Interviewer: What surface of the target does this binder cover?

Designer: It lies across a patch of adenosylcobinamide kinase from Bacillales, where helices present aromatic and small side chains and the surrounding loops add a mix of charged, polar and nonpolar ones. All the structures and binding effects here are computed, not measured.

Interviewer: The target's sequence is: MVRGTLTFISGGVRSGKTGFAEEWLMNQSCSRLIYLATGVANDSEMEQRIKRHQQDRKDYKNNWLTIEQPRQIEEVLPSIQPGDGVLIDCITTWLANELYEGWAMDDPCFKRENCMHEKERRFHETISSLLKNGTTVVVISNEVLDEPISKIPDVVIYQQWLGMLHQWLVKESDYAYELTYGLAKKWK

The starting design, a 67-residue minibinder, is: NYEKLRKLLNEVEDILEKHPEKRERIDEDDLRRAQEILDAAGGKDLPDPEEYFVAYVFIFLLIVLVQ

Folding the sequences together gives this model.
Amino acid sequence: MVRGTLTFISGGVRSGKTGFAEEWLMNQSCSRLIYLATGVANDSEMEQRIKRHQQDRKDYKNNWLTIEQPRQIEEVLPSIQPGDGVLIDCITTWLANELYEGWAMDDPCFKRENCMHEKERRFHETISSLLKNGTTVVVISNEVLDEPISKIPDVVIYQQWLGMLHQWLVKESDYAYELTYGLAKKWK
Amino acid sequence: NYEKLRKLLNEVEDILEKHPEKRERIDEDDLRRAQEILDAAGGKDLPDPEEYFVAYVFIFLLIVLVQ
């Protein structure tokens, strides 16, 4: 079995990163394409993005399947088959969803002992499992700017975890791109 | 709770007023929607806790983007 590939794509809002990632995957020899949406599930804007991807599926030969998974992306593993292409859009939103799990109970994950470390471990294992099983994986993230450290403690925690996640993704990726105003810069 | 969310959204608006160039980092519809969610919540007792979680993550990501 041929090991799959990991591609990491970062860019700001309106950089064109989603469209670039979709086209990149459609140019691979994947038999099925999966759009894994990590956005906030009851947002009407996420519903419109899902509808747009369903519309695009009718316009292309490749068959896109949309899965909404705001948290616990390991739960999609049973639905993924060798030869699939998986687009995770996006890890920035996924991280926020995981950090604040339990917020409504005033007990968010980042305040609980070992909670975020377990979520990080599960994420790493999920990506590694996809690759071992011959899956082409693309992970999209928003670029984290190098502004001064925020005065908001929760943002500092988020920035630290996102930075570590980006370092891991760059390290493990076979390809990495940075998108700026529709222009792709290849890092790997 | 509502007051924590309002404080976070005020921080976004303050940053954008002081640094207007940062507006291109965000989707303007997201900012408008955040304000609408808080306006609806401010006139009532707490809605569904899930709606507050969604609003919190939404506003939190706006803050991250304008840093």

Each mutant is made from the best design so far, the template, and compared with it. True or false: changing valine 54 to asparagine weakens the binder.

Designer: False, it is predicted to bind more strongly, and this mutant becomes the template. In the binder's fourth helix, either side chain rests against target Val40. Elsewhere, binder Lys4 reaches target Trp103 and binder Asp30 hydrogen-bonds to the backbone of target Ser44, while a salt bridge and a hydrogen bond are lost and like charges trade places. The local contact doesn't explain the gain.

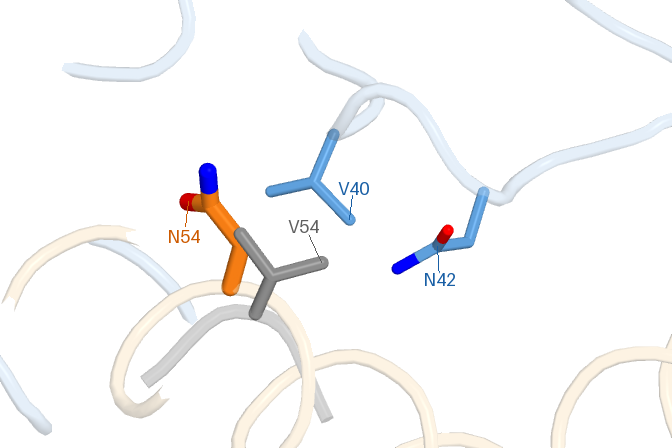
Valine 54 to asparagine, with the old side chain in gray, the new one in orange, and target Val40 and Asn42 in blue. Dashes in these pictures mark polar contacts in a single prediction; some don't hold up in repeat predictions, and the text doesn't count them.

Interviewer: Would phenylalanine 58 to histidine disrupt binding?

Designer: Yes, predicted binding suffers, so Phe58 stays. This fourth-helix ring lies against Asn42 in a target loop, whereas histidine only grazes that residue and its neighbour Asp43. Binder Val57 also loses target Ala96. The smaller, more polar ring probably covers the loop less well.

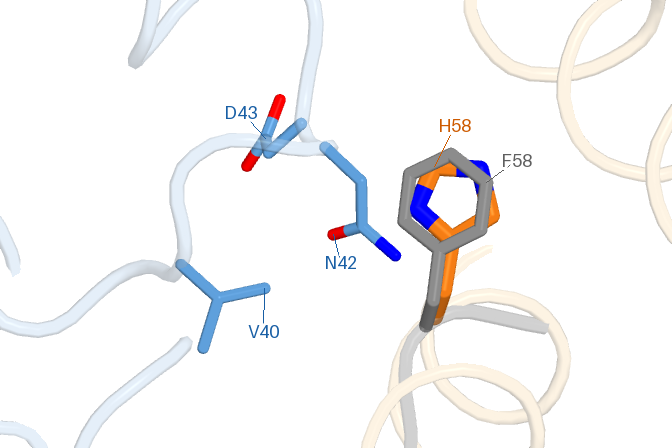
Phenylalanine 58 to histidine, near target Val40, Asn42 and Asp43.

Interviewer: How does isoleucine 63 to leucine compare with the template?

Designer: It probably outperforms it, and the edit is carried forward. Near the end of the fourth helix, isoleucine hardly reaches target Val155, while leucine settles against both target Ile152 and Val155. Binder Val64 picks up target Val155 too. Moving the branch one carbon outward seems to fit the same nonpolar bulk more closely to this greasy patch.

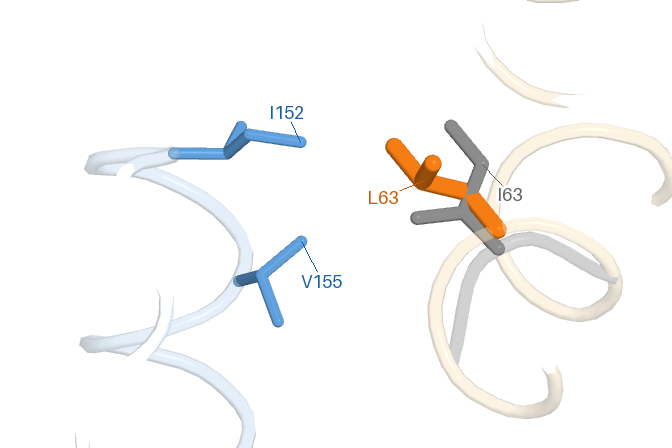
Isoleucine 63 to leucine, beside target Ile152 and Val155.

Interviewer: Describe the consequence of leucine 61 to alanine.

Designer: Decline, and the predicted drop is large. From the fourth helix, Leu61 contacts target Thr93, Ala96 and Tyr158. With alanine, the binder can't be placed reliably, so there are no new contacts to describe. A lone methyl group presumably leaves too much space unfilled. The template keeps leucine.

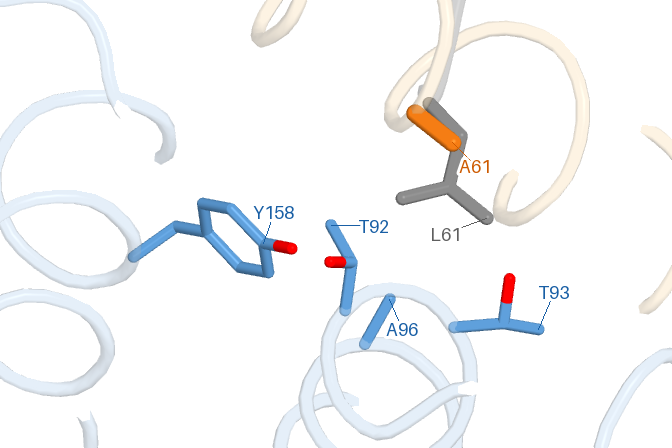
Leucine 61 to alanine, with target Thr92, Thr93, Ala96 and Tyr158.

Interviewer: True or false: phenylalanine 58 to isoleucine makes a weaker binder.

Designer: True, it is predicted to be far weaker, and Phe58 remains. The ring's contact with target Asn42 disappears, and isoleucine finds no lasting partner. Binder Arg33 also loses its hydrogen bond to the backbone of target Asn42 and its salt bridge with target Glu47. Since histidine costs less, I infer that a flat ring matters here, and that being hydrophobic isn't enough.

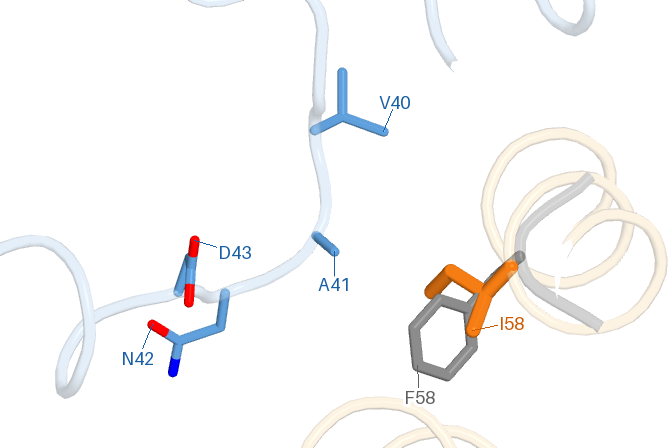
Phenylalanine 58 to isoleucine, alongside target Val40, Ala41, Asn42 and Asp43.

Interviewer: Would tyrosine 56 to isoleucine disrupt binding?

Designer: Yes, modelled binding weakens, so the edit is dropped. Tyr56, in the fourth helix, spans target Tyr100 and Trp103, and isoleucine holds on to only the tryptophan. New hydrogen bonds elsewhere, including one from binder Tyr52 to target Trp103, don't make up the difference. The shorter side chain apparently can't bridge these aromatic rings.

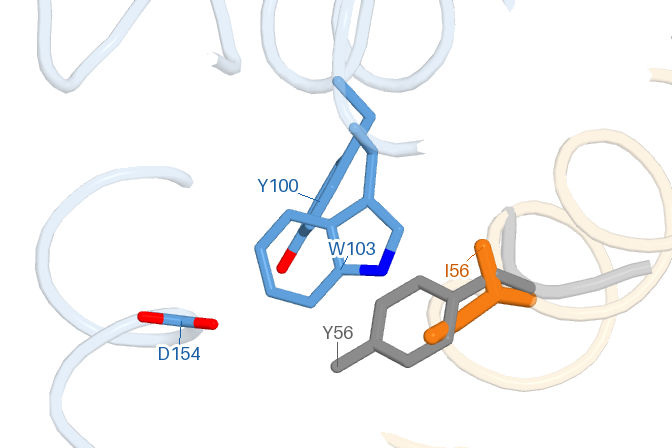
Tyrosine 56 to isoleucine, with target Tyr100, Trp103 and Asp154.

Interviewer: Evaluate tyrosine 52 to phenylalanine against the template.

Designer: It probably matches the template, which stays as it is. Early in the fourth helix, either ring leans on target Trp103. The edit removes only the hydroxyl group, which appears to contribute little.

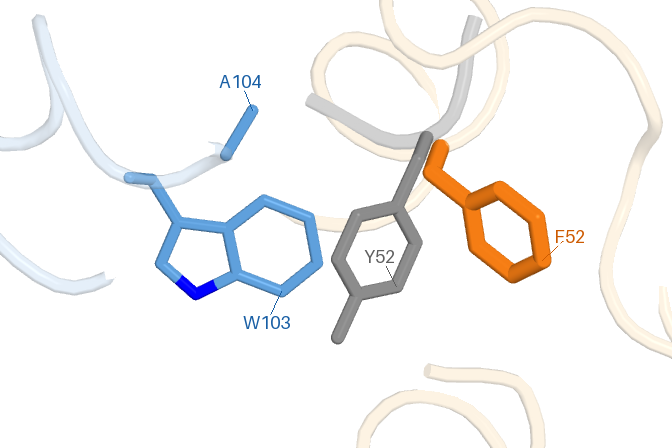
Tyrosine 52 to phenylalanine, next to target Trp103 and Ala104.

Interviewer: What follows from leucine 63 to asparagine?

Designer: Decline, a steep one in the prediction, so Leu63 is retained. Where leucine fits against target Ile152 and Val155, asparagine merely brushes them and target Ser150. Binder Val57 and Leu61 also lose target Tyr100 and Tyr158, respectively, although hydrogen bonds form elsewhere. Asparagine branches much as leucine does, which suggests that its polar amide is what suits this patch so poorly.

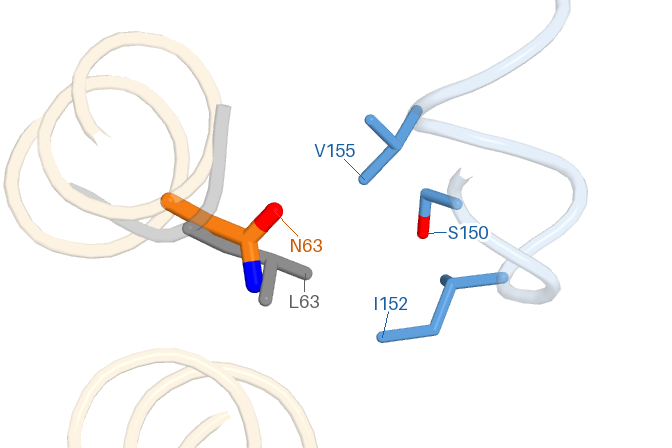
Leucine 63 to asparagine, near target Ser150, Ile152 and Val155.

Interviewer: True or false: valine 57 to arginine weakens binding.

Designer: True, computed binding is much weaker, and valine stays. Val57 sits midway along the fourth helix against target Ala96 and Tyr100. Arginine instead meets target Val40 and Asn97, hydrogen-bonding to the latter, while binder Asn54 and Phe53 lose their contacts with those same residues. A long, charged side chain likely doesn't fit the valine's space and displaces its neighbours.

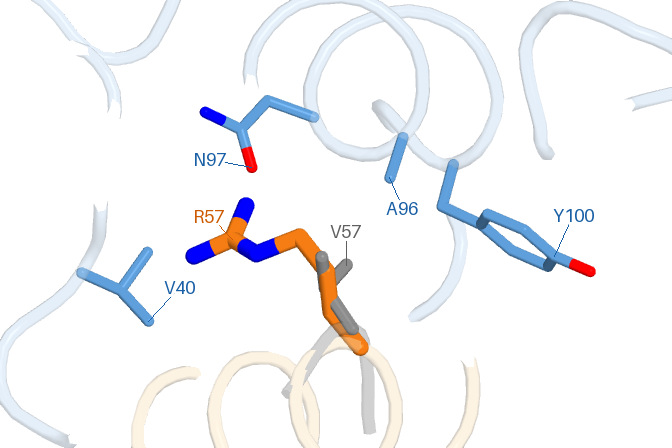
Valine 57 to arginine, among target Val40, Ala96, Asn97 and Tyr100.

Interviewer: Would arginine 33 to leucine disrupt binding?

Designer: No, predicted binding looks undisturbed, and the template is unchanged. From the third helix, Arg33 hydrogen-bonds to the backbone of target Asn42, lies against target Ser44 and forms a salt bridge with target Glu47. Leucine only skims target Asn42, and binder Phe58 loses its contact there. The arginine's polar bonds may bring little net gain because water competes for the same groups.

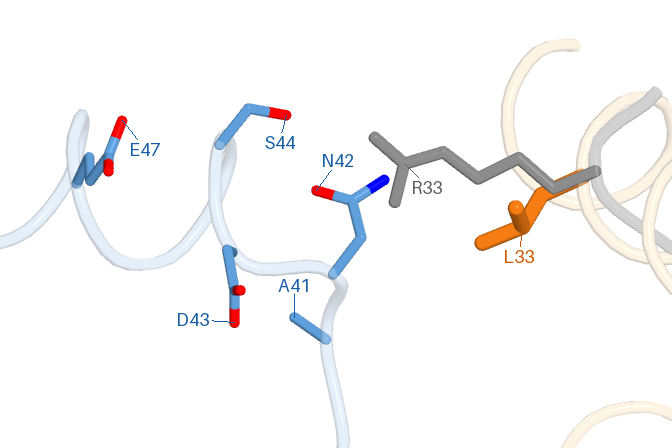
Arginine 33 to leucine, with target Asn42, Ser44 and Glu47.

Interviewer: How does arginine 33 to serine compare with the template?

Designer: It probably performs about the same, so it isn't adopted. Serine is too short to reproduce the arginine's bonds and makes only glancing contact with target Asn42. With both a nonpolar and a small polar replacement tolerated, this position seems less important than its contacts suggest.

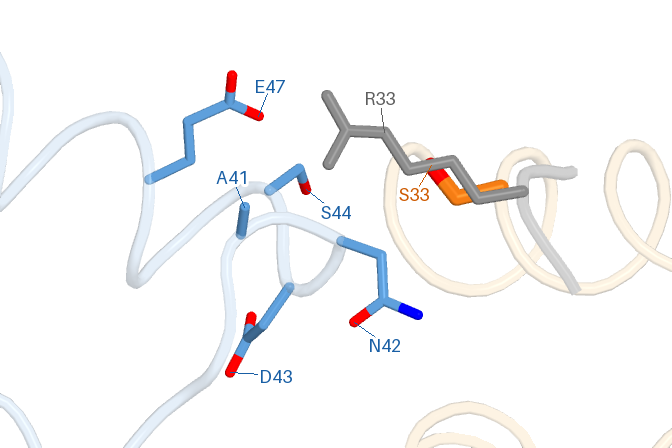
Arginine 33 to serine, with target Asn42, Ser44 and Glu47.

Interviewer: Give me a verdict on the effect of glutamate 24 to aspartate.

Designer: None, as far as the prediction goes. Glu24, in the second helix, has just a marginal contact with target Arg14, and aspartate has no consistent partner. Shortening a peripheral side chain while keeping its charge plausibly changes little. The template keeps glutamate.

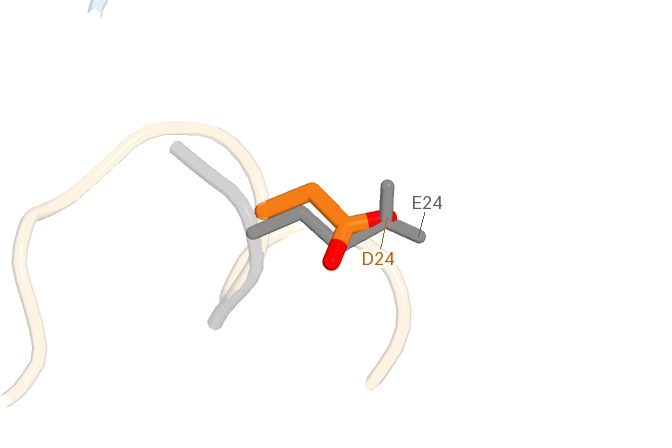
Glutamate 24 to aspartate, with no target residue near enough to be drawn.

Interviewer: True or false: tyrosine 52 to alanine makes a weaker binder.

Designer: False, it is expected to bind more strongly, and this mutant becomes the template. Alanine still touches target Trp103, as tyrosine does. Meanwhile, binder Phe53 gains target Glu101 and binder Val57 gains target Asn97. Given that phenylalanine makes little difference, removing the whole ring may be what lets the helix settle closer.

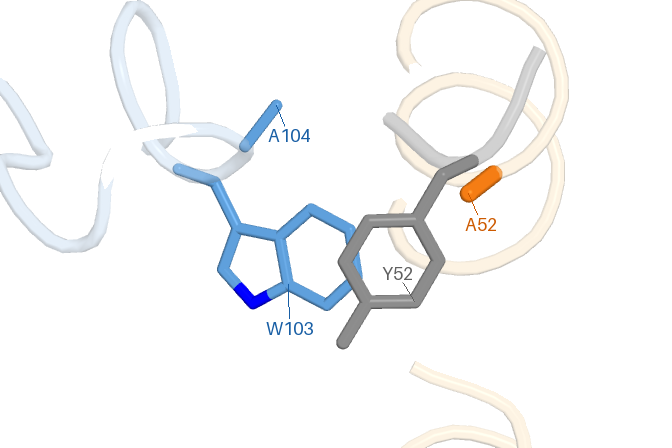
Tyrosine 52 to alanine, next to target Trp103 and Ala104.

Interviewer: Would valine 57 to tyrosine disrupt binding?

Designer: Yes, the predicted disruption is severe, so Val57 stays. In the template it nestles against target Ala96, Asn97 and Tyr100, but with tyrosine no trustworthy arrangement of the complex emerges. Arginine and tyrosine differ chemically and are both much larger than valine, so limited room is the likeliest shared explanation.

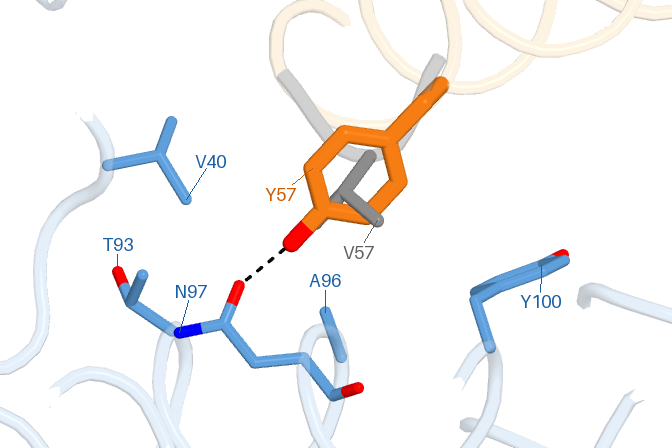
Valine 57 to tyrosine, among target Val40, Thr93, Ala96, Asn97 and Tyr100.

Interviewer: Evaluate glutamate 50 to glutamine against the template.

Designer: It probably ties with it, and the edit isn't kept. Glu50, early in the fourth helix, scarcely meets target Arg71, and glutamine makes no persistent contact. Some contacts shift elsewhere, with binder Phe58 gaining target Asp43 and binder Phe53 losing target Glu101. The charge at position 50 seems dispensable.

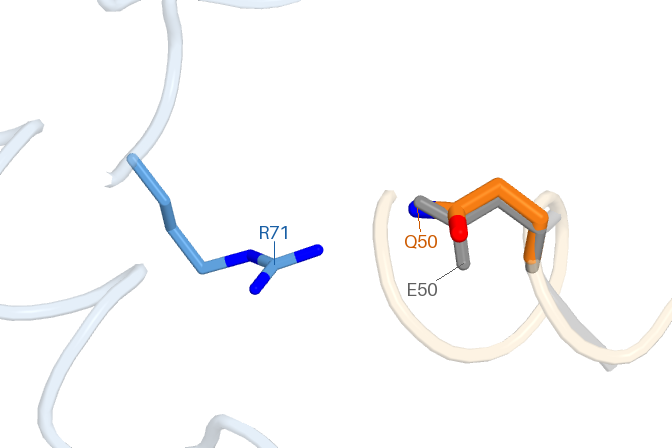
Glutamate 50 to glutamine, near target Arg71.

Interviewer: Which design comes out best overall?

Designer: The one combining valine 54 to asparagine, isoleucine 63 to leucine and tyrosine 52 to alanine. It is predicted to bind far better than the start, and its interface is modelled with confidence.

Its sequence is: NYEKLRKLLNEVEDILEKHPEKRERIDEDDLRRAQEILDAAGGKDLPDPEEAFNAYVFIFLLLVLVQ

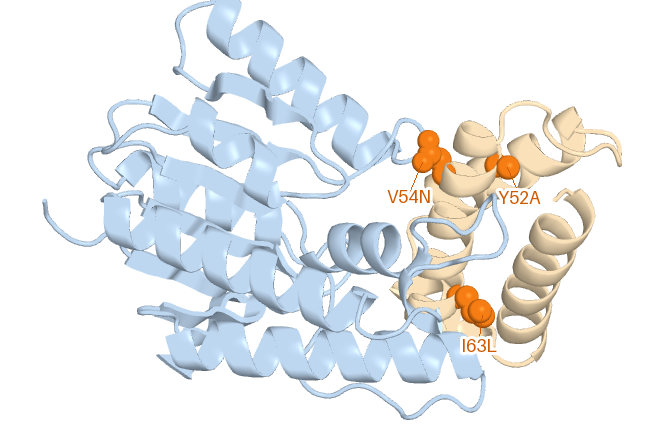
The whole final complex, with the target in pale blue, the binder in pale orange and the side chains that differ from the start as orange spheres.

Interviewer: So what does this target want from a binder?

Designer: The predictions favor a closely fitting, largely nonpolar face on the binder's fourth helix. That means a compact valine at 57 against target Ala96, Asn97 and Tyr100, a leucine at 61 filling the space by target Thr93 and Tyr158, and a leucine at 63 on target Ile152 and Val155. Aromatic rings are preferred at 56, where tyrosine spans target Tyr100 and Trp103, and at 58, where phenylalanine covers target Asn42. Binder Phe53 and Phe60 also lie in the interface, though no mutant tests them.

Beside target Trp103, alanine at 52 does better than either ring tried, and beside target Val40, asparagine at 54 does better than valine. Binder positions 24, 33 and 50 tolerate the replacements tried. The predictions argue against bulk at 57, trimming 61 to alanine, a polar side chain at 63, isoleucine at 56 or 58, and histidine at 58. On this surface, they favor preserving snug nonpolar contact over gaining hydrogen bonds at its expense.